# Fitting a nanobody to a methionine-rich, acidic site on CopC

This site on the copper resistance protein CopC from Neokomagataea posed a mixed chemical problem. Built mostly from loops, it set methionines, which are flexible and hydrophobic, close to carboxylates, which are costly to bury without polar partners. A binder, here a 113-residue nanobody, had to accommodate both. All structures and binding changes were computed, and none was measured in the lab.

Target sequence: MRTKIAILAASFVALSAAPSVQAHAKLLTETPAINASGTAPAQITLNFSEKLVPAFSRVMLKMVSMPGMDMPTPQDVTVKSSVSADGKSLVAVPAEALDAGKYVVEYRAVSVDTHTVKGTYMFTVQ

Starting nanobody: QVQLVESGGGLVQPGRSLRLSCAASGYLDLNRNVAWYRQAPGKQRELVASIFKSGTTAYADSVKGRFTISRDNGKNTVYLQMNSLKPEDTAVYYCNVRSRGYWGQGTQVTVSS

The predicted pose of the binder on its target:
Amino acid sequence: MRTKIAILAASFVALSAAPSVQAHAKLLTETPAINASGTAPAQITLNFSEKLVPAFSRVMLKMVSMPGMDMPTPQDVTVKSSVSADGKSLVAVPAEALDAGKYVVEYRAVSVDTHTVKGTYMFTVQ
Amino acid sequence: QVQLVESGGGLVQPGRSLRLSCAASGYLDLNRNVAWYRQAPGKQRELVASIFKSGTTAYADSVKGRFTISRDNGKNTVYLQMNSLKPEDTAVYYCNVRSRGYWGQGTQVTVSS
Repeated sequence: MRTKIAILAASFVALSAAPSVQAHAKLLTETPAINASGTAPAQITLNFSEKLVPAFSRVMLKMVSMPGMDMPTPQDVTVKSSVSADGKSLVAVPAEALDAGKYVVEYRAVSVDTHTVKGTYMFTVQ
Repeated sequence: QVQLVESGGGLVQPGRSLRLSCAASGYLDLNRNVAWYRQAPGKQRELVASIFKSGTTAYADSVKGRFTISRDNGKNTVYLQMNSLKPEDTAVYYCNVRSRGYWGQGTQVTVSS
């Protein structure tokens, strides 16, 4: 009469816990692009790899030249800086349409893991 | 509708001076970035002088040392003092708060012997 032997295989499931990746926000794309030249943008958008903390993340804009004239100092451009609804974009809306000239974007992005990324780049309005 | 109105142009001899005025109608406060532009016949409109909200001024190379932009906030008026005028300064002069948008009629400056 057949005896059924149940073999219990104890499988060790090695949970390879994904290491806690140090998640720095990286700038993935920007509009206007770095060193772009074109028409005046309605807004400046910086897209990041991680969610940002709105209170500590901002964009500043300065005008550094105008067509055919030297400027003695960079001029602050008033922008309203905010973080997008999905938390991954910094958006800066100029208070007034941008004049022709060269602009420096200065940004500070603080990810939700509290790491800070800073950078600058330029674009030109024709 | 708010407009900028230019005045003070005229016919002058080389080496003379003119003072242009830019006044705003309506609610536009000129305690902001304001610029003078000019357009000579057959040429594109060009930037001449700027005054920023900060009070900083900037000039085209062709007018630097001869022209002075200024603002009187009490009168809500921007000025262009044009000294040592040359025939090459002959143009219609416009003030504006943006490089694009509405342009008034401007004020004619003619520098001729």

Numbering runs sequentially along each chain and follows no antibody scheme. In the starting model, the binder's framework residue L47 and CDR2 residues S50, F52 and A58 covered a patch formed by target M66, M69 and M71. Binder S54 hydrogen-bonded to target Q75, and binder T56 lay against target P72 and Q75. At the acidic end, R32 in CDR1 formed a salt bridge with target E96, while S99 in CDR3 hydrogen-bonded to target D99. Each trial modified the best design so far, the incumbent.

## Trial 1: Y59K/S99I

For variant Y59K/S99I, predicted affinity was lower than for the starting design, which remained the incumbent. Binder Y59 in CDR2 had only grazed target M69 and D70, whereas binder S99 had bonded to target D99 through backbone and side chain. Isoleucine has no hydroxyl to offer a carboxylate, a plausible cost, but the variant could not be placed reliably and neither substitution was tested alone.

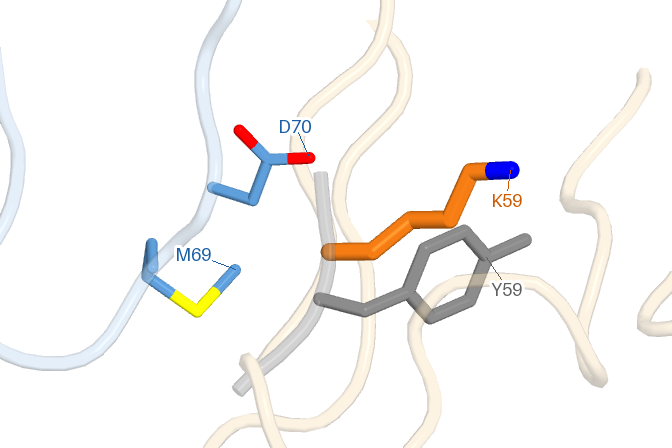
Y59K near target M69 and D70, with the old side chain in gray, the new one in orange and target residues in blue. In every panel, a dashed line is a polar contact in that particular model; only those that persist from model to model count as bonds in the text.

## Trial 2: F52H/T56Y

Next came F52H/T56Y, and the resulting nanobody was predicted to bind more loosely than the incumbent. Binder F52 had rested against target M66, M71 and Q75, and binder T56 against target P72 and Q75. Histidine may have been too polar for the methionines, or tyrosine too bulky beside the proline. No dependable pose emerged to distinguish these possibilities.

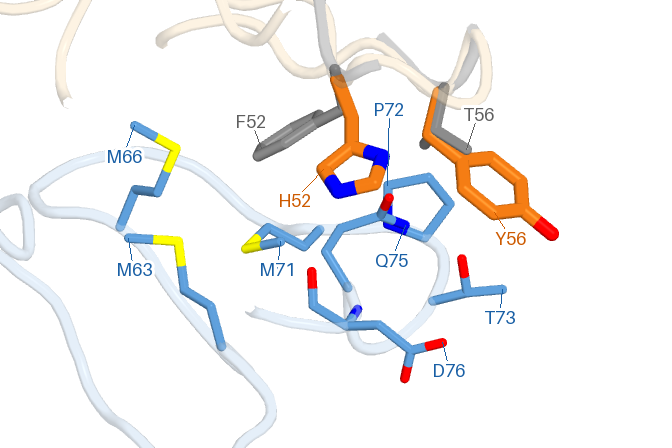
F52H/T56Y laid onto the earlier design's pose, with target M63, M66, M71, P72, T73, Q75 and D76.

## Trial 3: Y59I/R98N

The Y59I/R98N variant's modelled engagement with CopC likely held steady, and the incumbent was kept. Binder I59 made a backbone-to-backbone hydrogen bond with target D70, an interaction that needs no particular side chain. In CDR3, R98 had skimmed target A97 and D99, and N98 was just as peripheral to target E96 and D99.

Elsewhere, binder F52 traded target M66 for M63, binder T56 traded target P72 and Q75 for T73, and binder A58 reached target M71. Gains and losses apparently balanced.

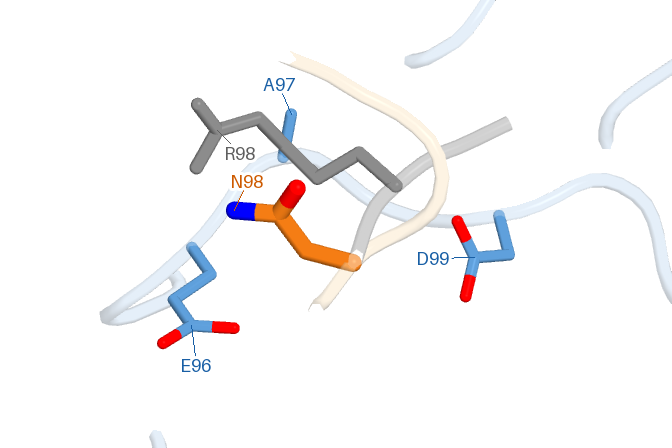
R98N beside target E96, A97 and D99.

## Trial 4: S54Y

S54Y greatly weakened predicted binding and was discarded. The binder's serine had hydrogen-bonded to target Q75, while the tyrosine variant had no trustworthy placement. Tyrosine also carries a hydroxyl, but at the far end of a rigid ring, so it probably could not reach the same partner without displacing CDR2.

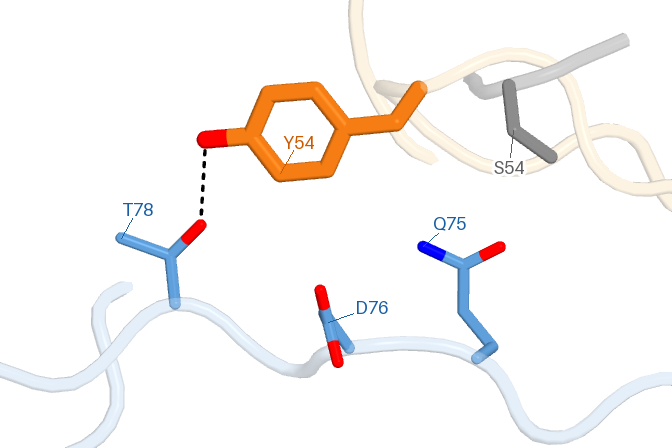
S54Y with target Q75, D76 and T78.

## Trial 5: S99H

With S99H, the modelled complex seemed more loosely bound, so serine stayed. The binder's histidine leaned on target E96 and gave up the hydrogen bonds to target D99. Binder Y59 gained a backbone hydrogen bond with target D70, and framework K64 settled against that same aspartate, but binder A58 lost target M69. As with the earlier isoleucine, a larger side chain may have suited this acidic corner less well than a small hydrogen-bond donor.

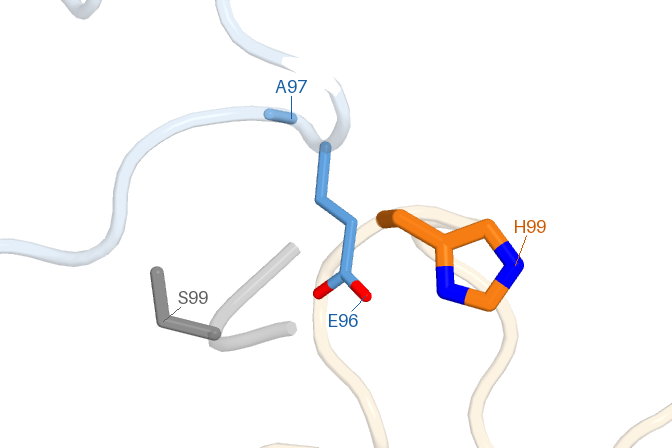
S99H near target E96 and A97, with the old binder laid onto the new pose.

## Trial 6: S54G

Variant S54G had far lower computed affinity than the incumbent. Glycine removed the binder side chain facing target Q75, and the new binding geometry was uncertain. Crowding could hardly explain this result, so the likelier cause was the missing hydroxyl, perhaps compounded by a more flexible CDR2.

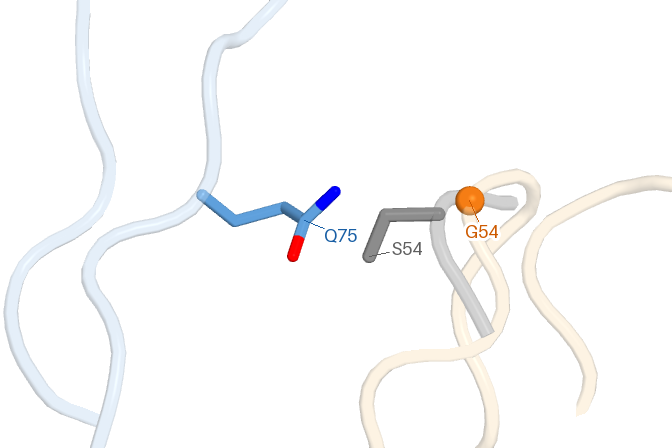
S54G next to target Q75.

## Trial 7: F52L

When F52L was evaluated, the prediction was a looser binder than the incumbent. The binder's phenylalanine had contacted target M66, M71 and Q75, but leucine's contacts could not be assigned with confidence. Hydrophobicity alone appeared insufficient. Methionine sulfur interacts favorably with aromatic rings, and leucine offers a smaller surface with no ring.

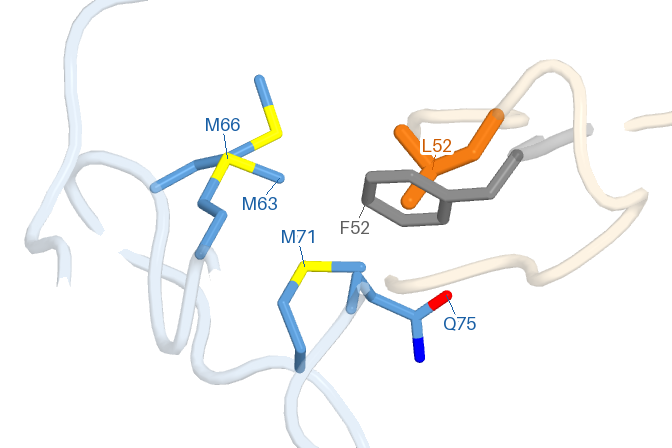
F52L among target M63, M66, M71 and Q75.

## Trial 8: T57P/R98F

The T57P/R98F variant's predicted engagement likely faded, and the pair was dropped. Binder T57 had only brushed target P72, and binder R98 had sat at the fringe of target A97 and D99. These slight contacts did not explain the loss, and the new pose was unreliable. Proline might have strained CDR2, or phenylalanine might have removed a useful charge near the acidic patch, although trial 3 had tolerated losing that charge.

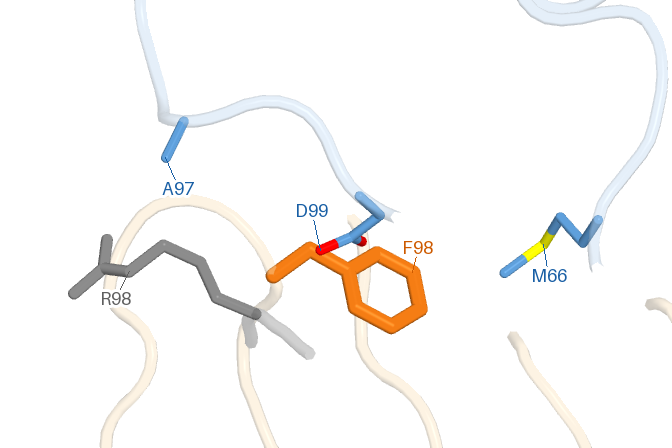
R98F near target M66, A97 and D99, with the variant laid onto the earlier design's pose.

## Trial 9: F52R

F52R sharply weakened computed binding and was not kept. It replaced the binder ring that had lain against target M66, M71 and Q75, and no convincing docking resulted. Although the wider site was acidic, this position faced mainly methionines, which would presumably do little to repay the cost of stripping water from arginine's charged tip.

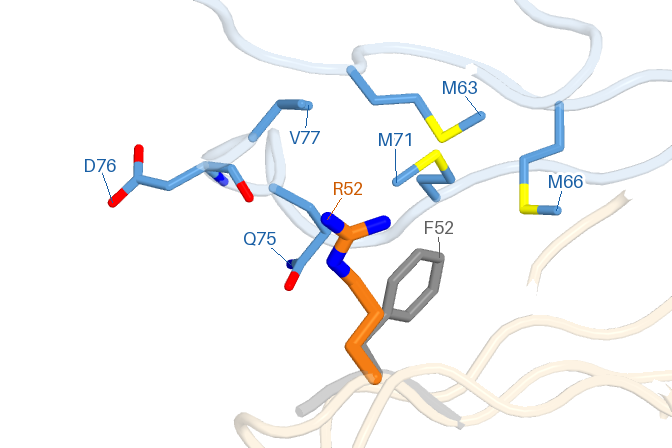
F52R laid onto the earlier design's pose, with target M63, M66, M71, Q75, D76 and V77.

## Trial 10: S54V/R98K

With S54V/R98K, the predicted complex seemed much more loosely bound than the incumbent, and its arrangement was unresolved. Lysine preserved the charge of binder R98 at the margin of target A97 and D99. Valine, however, could not reproduce binder S54's side-chain hydrogen bond to target Q75. The earlier results at position 54 made valine the stronger suspect, though this pair did not isolate it.

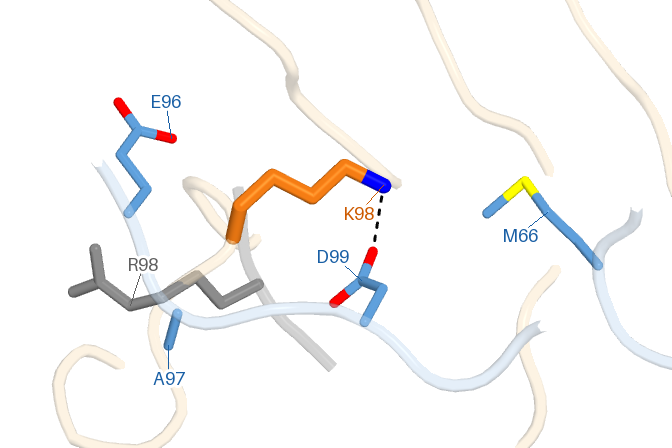
R98K with target M66, E96, A97 and D99.

## Trial 11: A58W

For A58W, expected affinity fell far below the incumbent's. Binder A58 had sat directly against target M69, and the tryptophan variant could not be positioned with any certainty. Aromatic rings often suit methionine, but they need room, and a space filled by a methyl group probably could not take an indole.

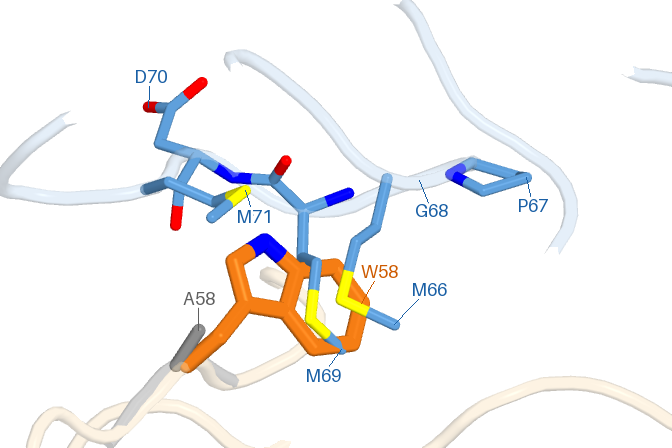
A58W laid onto the earlier design's pose, with target M66, P67, G68, M69, D70 and M71.

## Trial 12: T56G

The next substitution was T56G, and it gave a tighter predicted binder, which became the incumbent. The binder's threonine had pressed against target P72 and Q75, whereas glycine kept only a glancing contact with Q75. The gains lay elsewhere: binder F52 reached target M63, binder A58 reached target M71, and binder R32 added packing against target E96. Binder S99 lost its backbone hydrogen bond to target D99. Removing the side chain may have let CDR2 settle more closely onto the methionines.

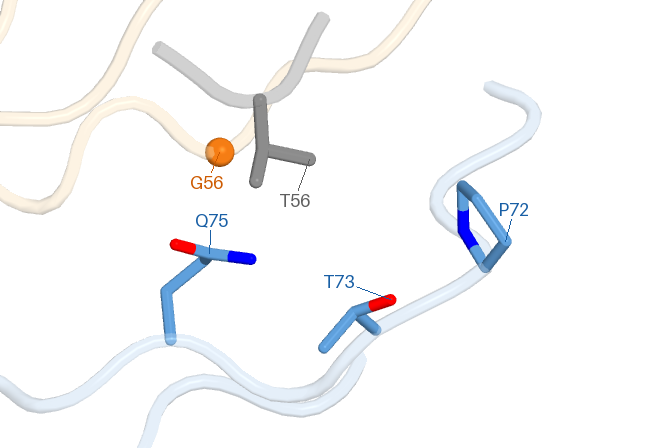
T56G beside target P72, T73 and Q75.

## Trial 13: F52L/Y59F

The F52L/Y59F variant's computed engagement likely fell steeply relative to the new incumbent. Binder L52 retained target M63, M71 and Q75 but lost M66. Binder Y59 had shared a backbone hydrogen bond with target D70 in the incumbent, while F59 merely grazed target M69.

Binder K64 also lost its packing and salt bridge with target D70, and binder R98 lost its salt bridge with target D99, although binder N33 gained a hydrogen bond there. Leucine had already been unfavorable alone, but the contribution of Y59F remained unknown.

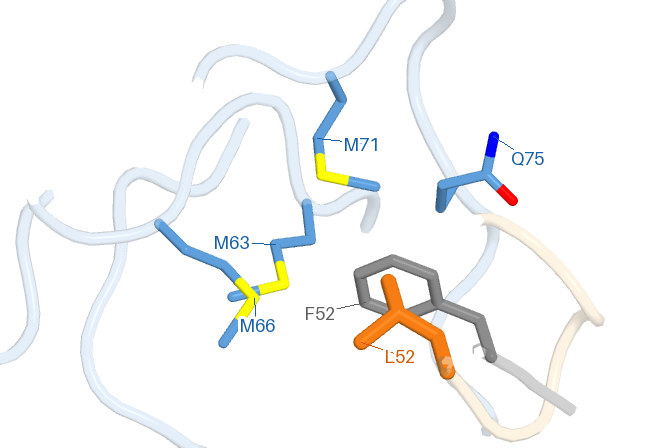
F52L with target M63, M66, M71 and Q75.

## Trial 14: S54T

S54T strengthened predicted binding and joined T56G in the incumbent. The binder's threonine kept the hydrogen bond to target Q75 and added packing against target D76, although the salt bridge from binder R98 to target D99 disappeared. Threonine resembles valine in shape but, like serine, holds a hydroxyl close to the backbone. A need for that hydroxyl would fit all the variants at position 54, with the extra methyl plausibly supplying the gain.

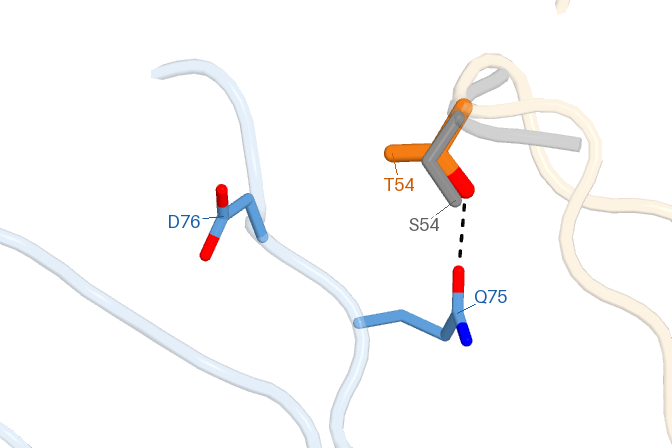
S54T next to target Q75 and D76.

## Trial 15: G56L/T57Y

With G56L/T57Y, the modelled complex seemed far more loosely bound, and the incumbent stood. Binder G56 had lightly touched target Q75, and binder T57 had skirted target D70, M71 and P72. The variant's pose was too uncertain to interpret. Leucine may have blocked the close approach that glycine allowed, although an effect of the tyrosine could not be excluded.

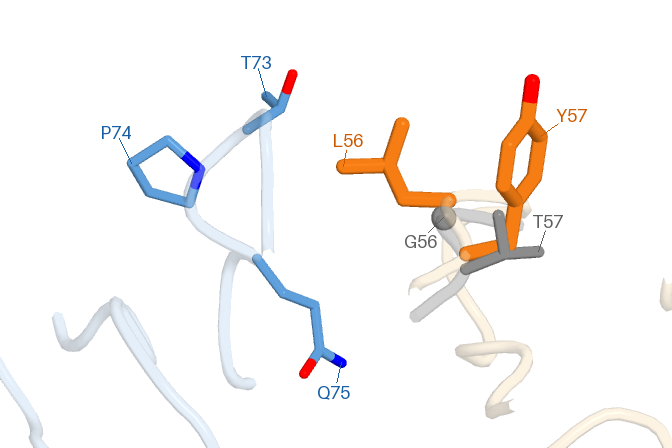
G56L/T57Y near target T73, P74 and Q75.

## Trial 16: D29S/S50N

Variant D29S/S50N had higher predicted affinity than the incumbent, and both substitutions were carried forward. Binder position 29, in CDR1, made no consistent target contact before or after. Binder N50 lay against target M66, as serine had. Binder R98 exchanged packing against target D99 for a salt bridge, and binder S99 lost its packing against target A97.

These contacts did not clearly explain the gain. Removing a negative charge may have eased the approach to an acidic surface, or asparagine may have filled the space beside the methionine better.

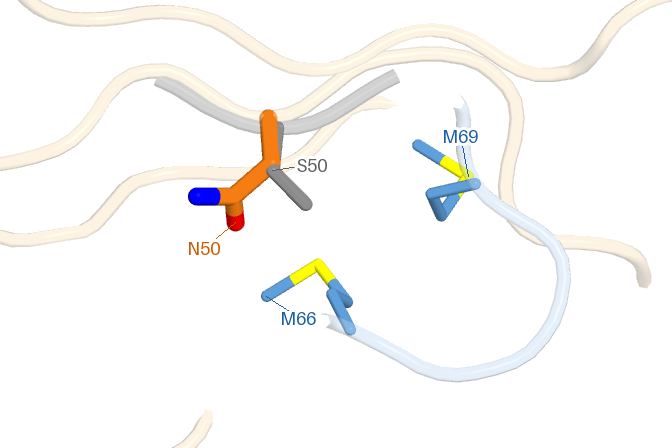
S50N beside target M66 and M69.

## Trial 17: N33Y/F52S

Evaluating N33Y/F52S gave a nanobody predicted to bind far more loosely than the incumbent, with no well-defined pose. Binder N33 in CDR1 had hydrogen-bonded to target D99, and binder F52 had spanned target M63, M66, M71 and Q75. Serine could scarcely cover that surface, consistent with the other losses at position 52, though tyrosine may also have disrupted the polar contact.

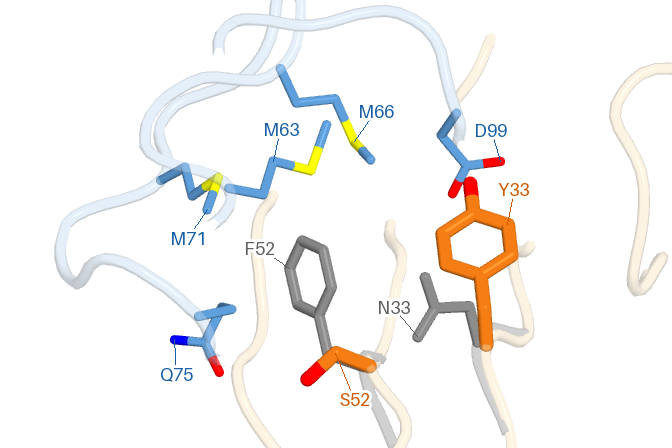
N33Y/F52S laid onto the earlier design's pose, with target M63, M66, M71, Q75 and D99.

## Trial 18: T57W

The T57W variant's predicted engagement likely remained steady, so threonine was retained. Binder T57 had made only marginal contact with target D70, M71 and P72, whereas tryptophan rested against P72. Rings commonly pair well with proline, but this added contact brought no evident benefit, perhaps because it lay at the rim of the interface.

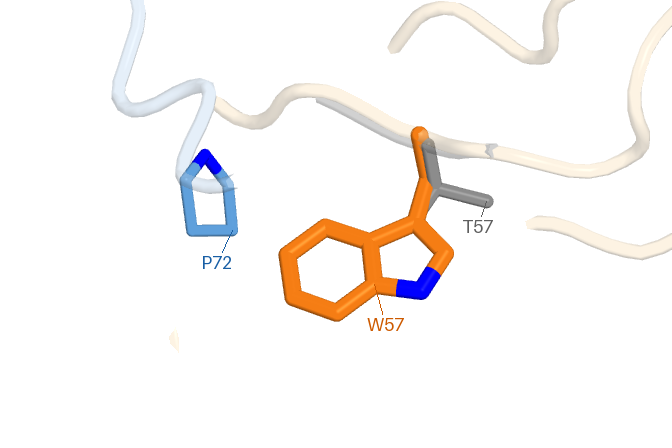
T57W next to target P72.

## The final design

The best design was the incumbent from trial 16, carrying D29S/S50N/S54T/T56G. Its predicted binding was far better than the starting nanobody's, and its interface was modelled with confidence.

Final sequence: QVQLVESGGGLVQPGRSLRLSCAASGYLSLNRNVAWYRQAPGKQRELVANIFKTGGTAYADSVKGRFTISRDNGKNTVYLQMNSLKPEDTAVYYCNVRSRGYWGQGTQVTVSS

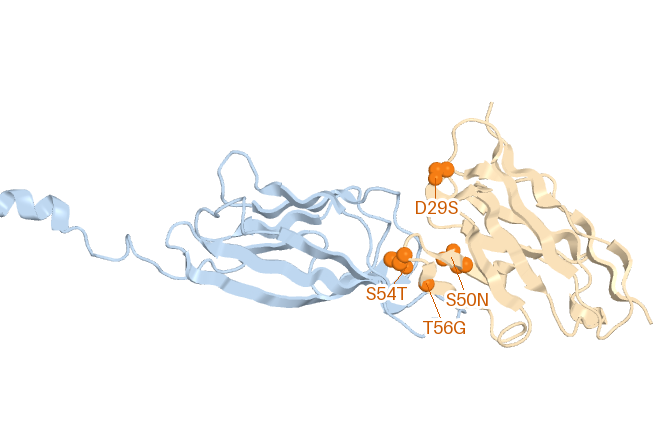
The whole final complex, with the target in pale blue, the binder in pale orange and side chains that differ from the start as orange spheres.

## What this target wants from a binder

The predictions favored a compact CDR2 fitted closely to the methionines. Binder F52 was central, contacting target M63, M66, M71 and Q75, while binder L47, N50 and A58 completed the cover over target M66, M69 and M71. Binder position 54 did best with a short hydroxyl-bearing side chain for target Q75, especially threonine, and position 56 with glycine.

Around this core, the favored model met the target's acids with positive charges and hydrogen-bond donors. Binder R32, S99 and R100 engaged target E96, binder N33 and R98 engaged target D99, and binder K64 and the Y59 backbone engaged target D70. Binder D61 remained near target D70, a possible repulsion that went untested. D29S/S50N was favored as a pair, with neither substitution isolated.

The predictions argued against replacing the binder's F52, removing or relocating the hydroxyl at position 54, and adding bulk at 58, 99 and probably 56. Extra contact at the rim did not by itself help. They favored a phenyl ring against the methionines, small neighbors that let it approach, and polar partners for the surrounding carboxylates.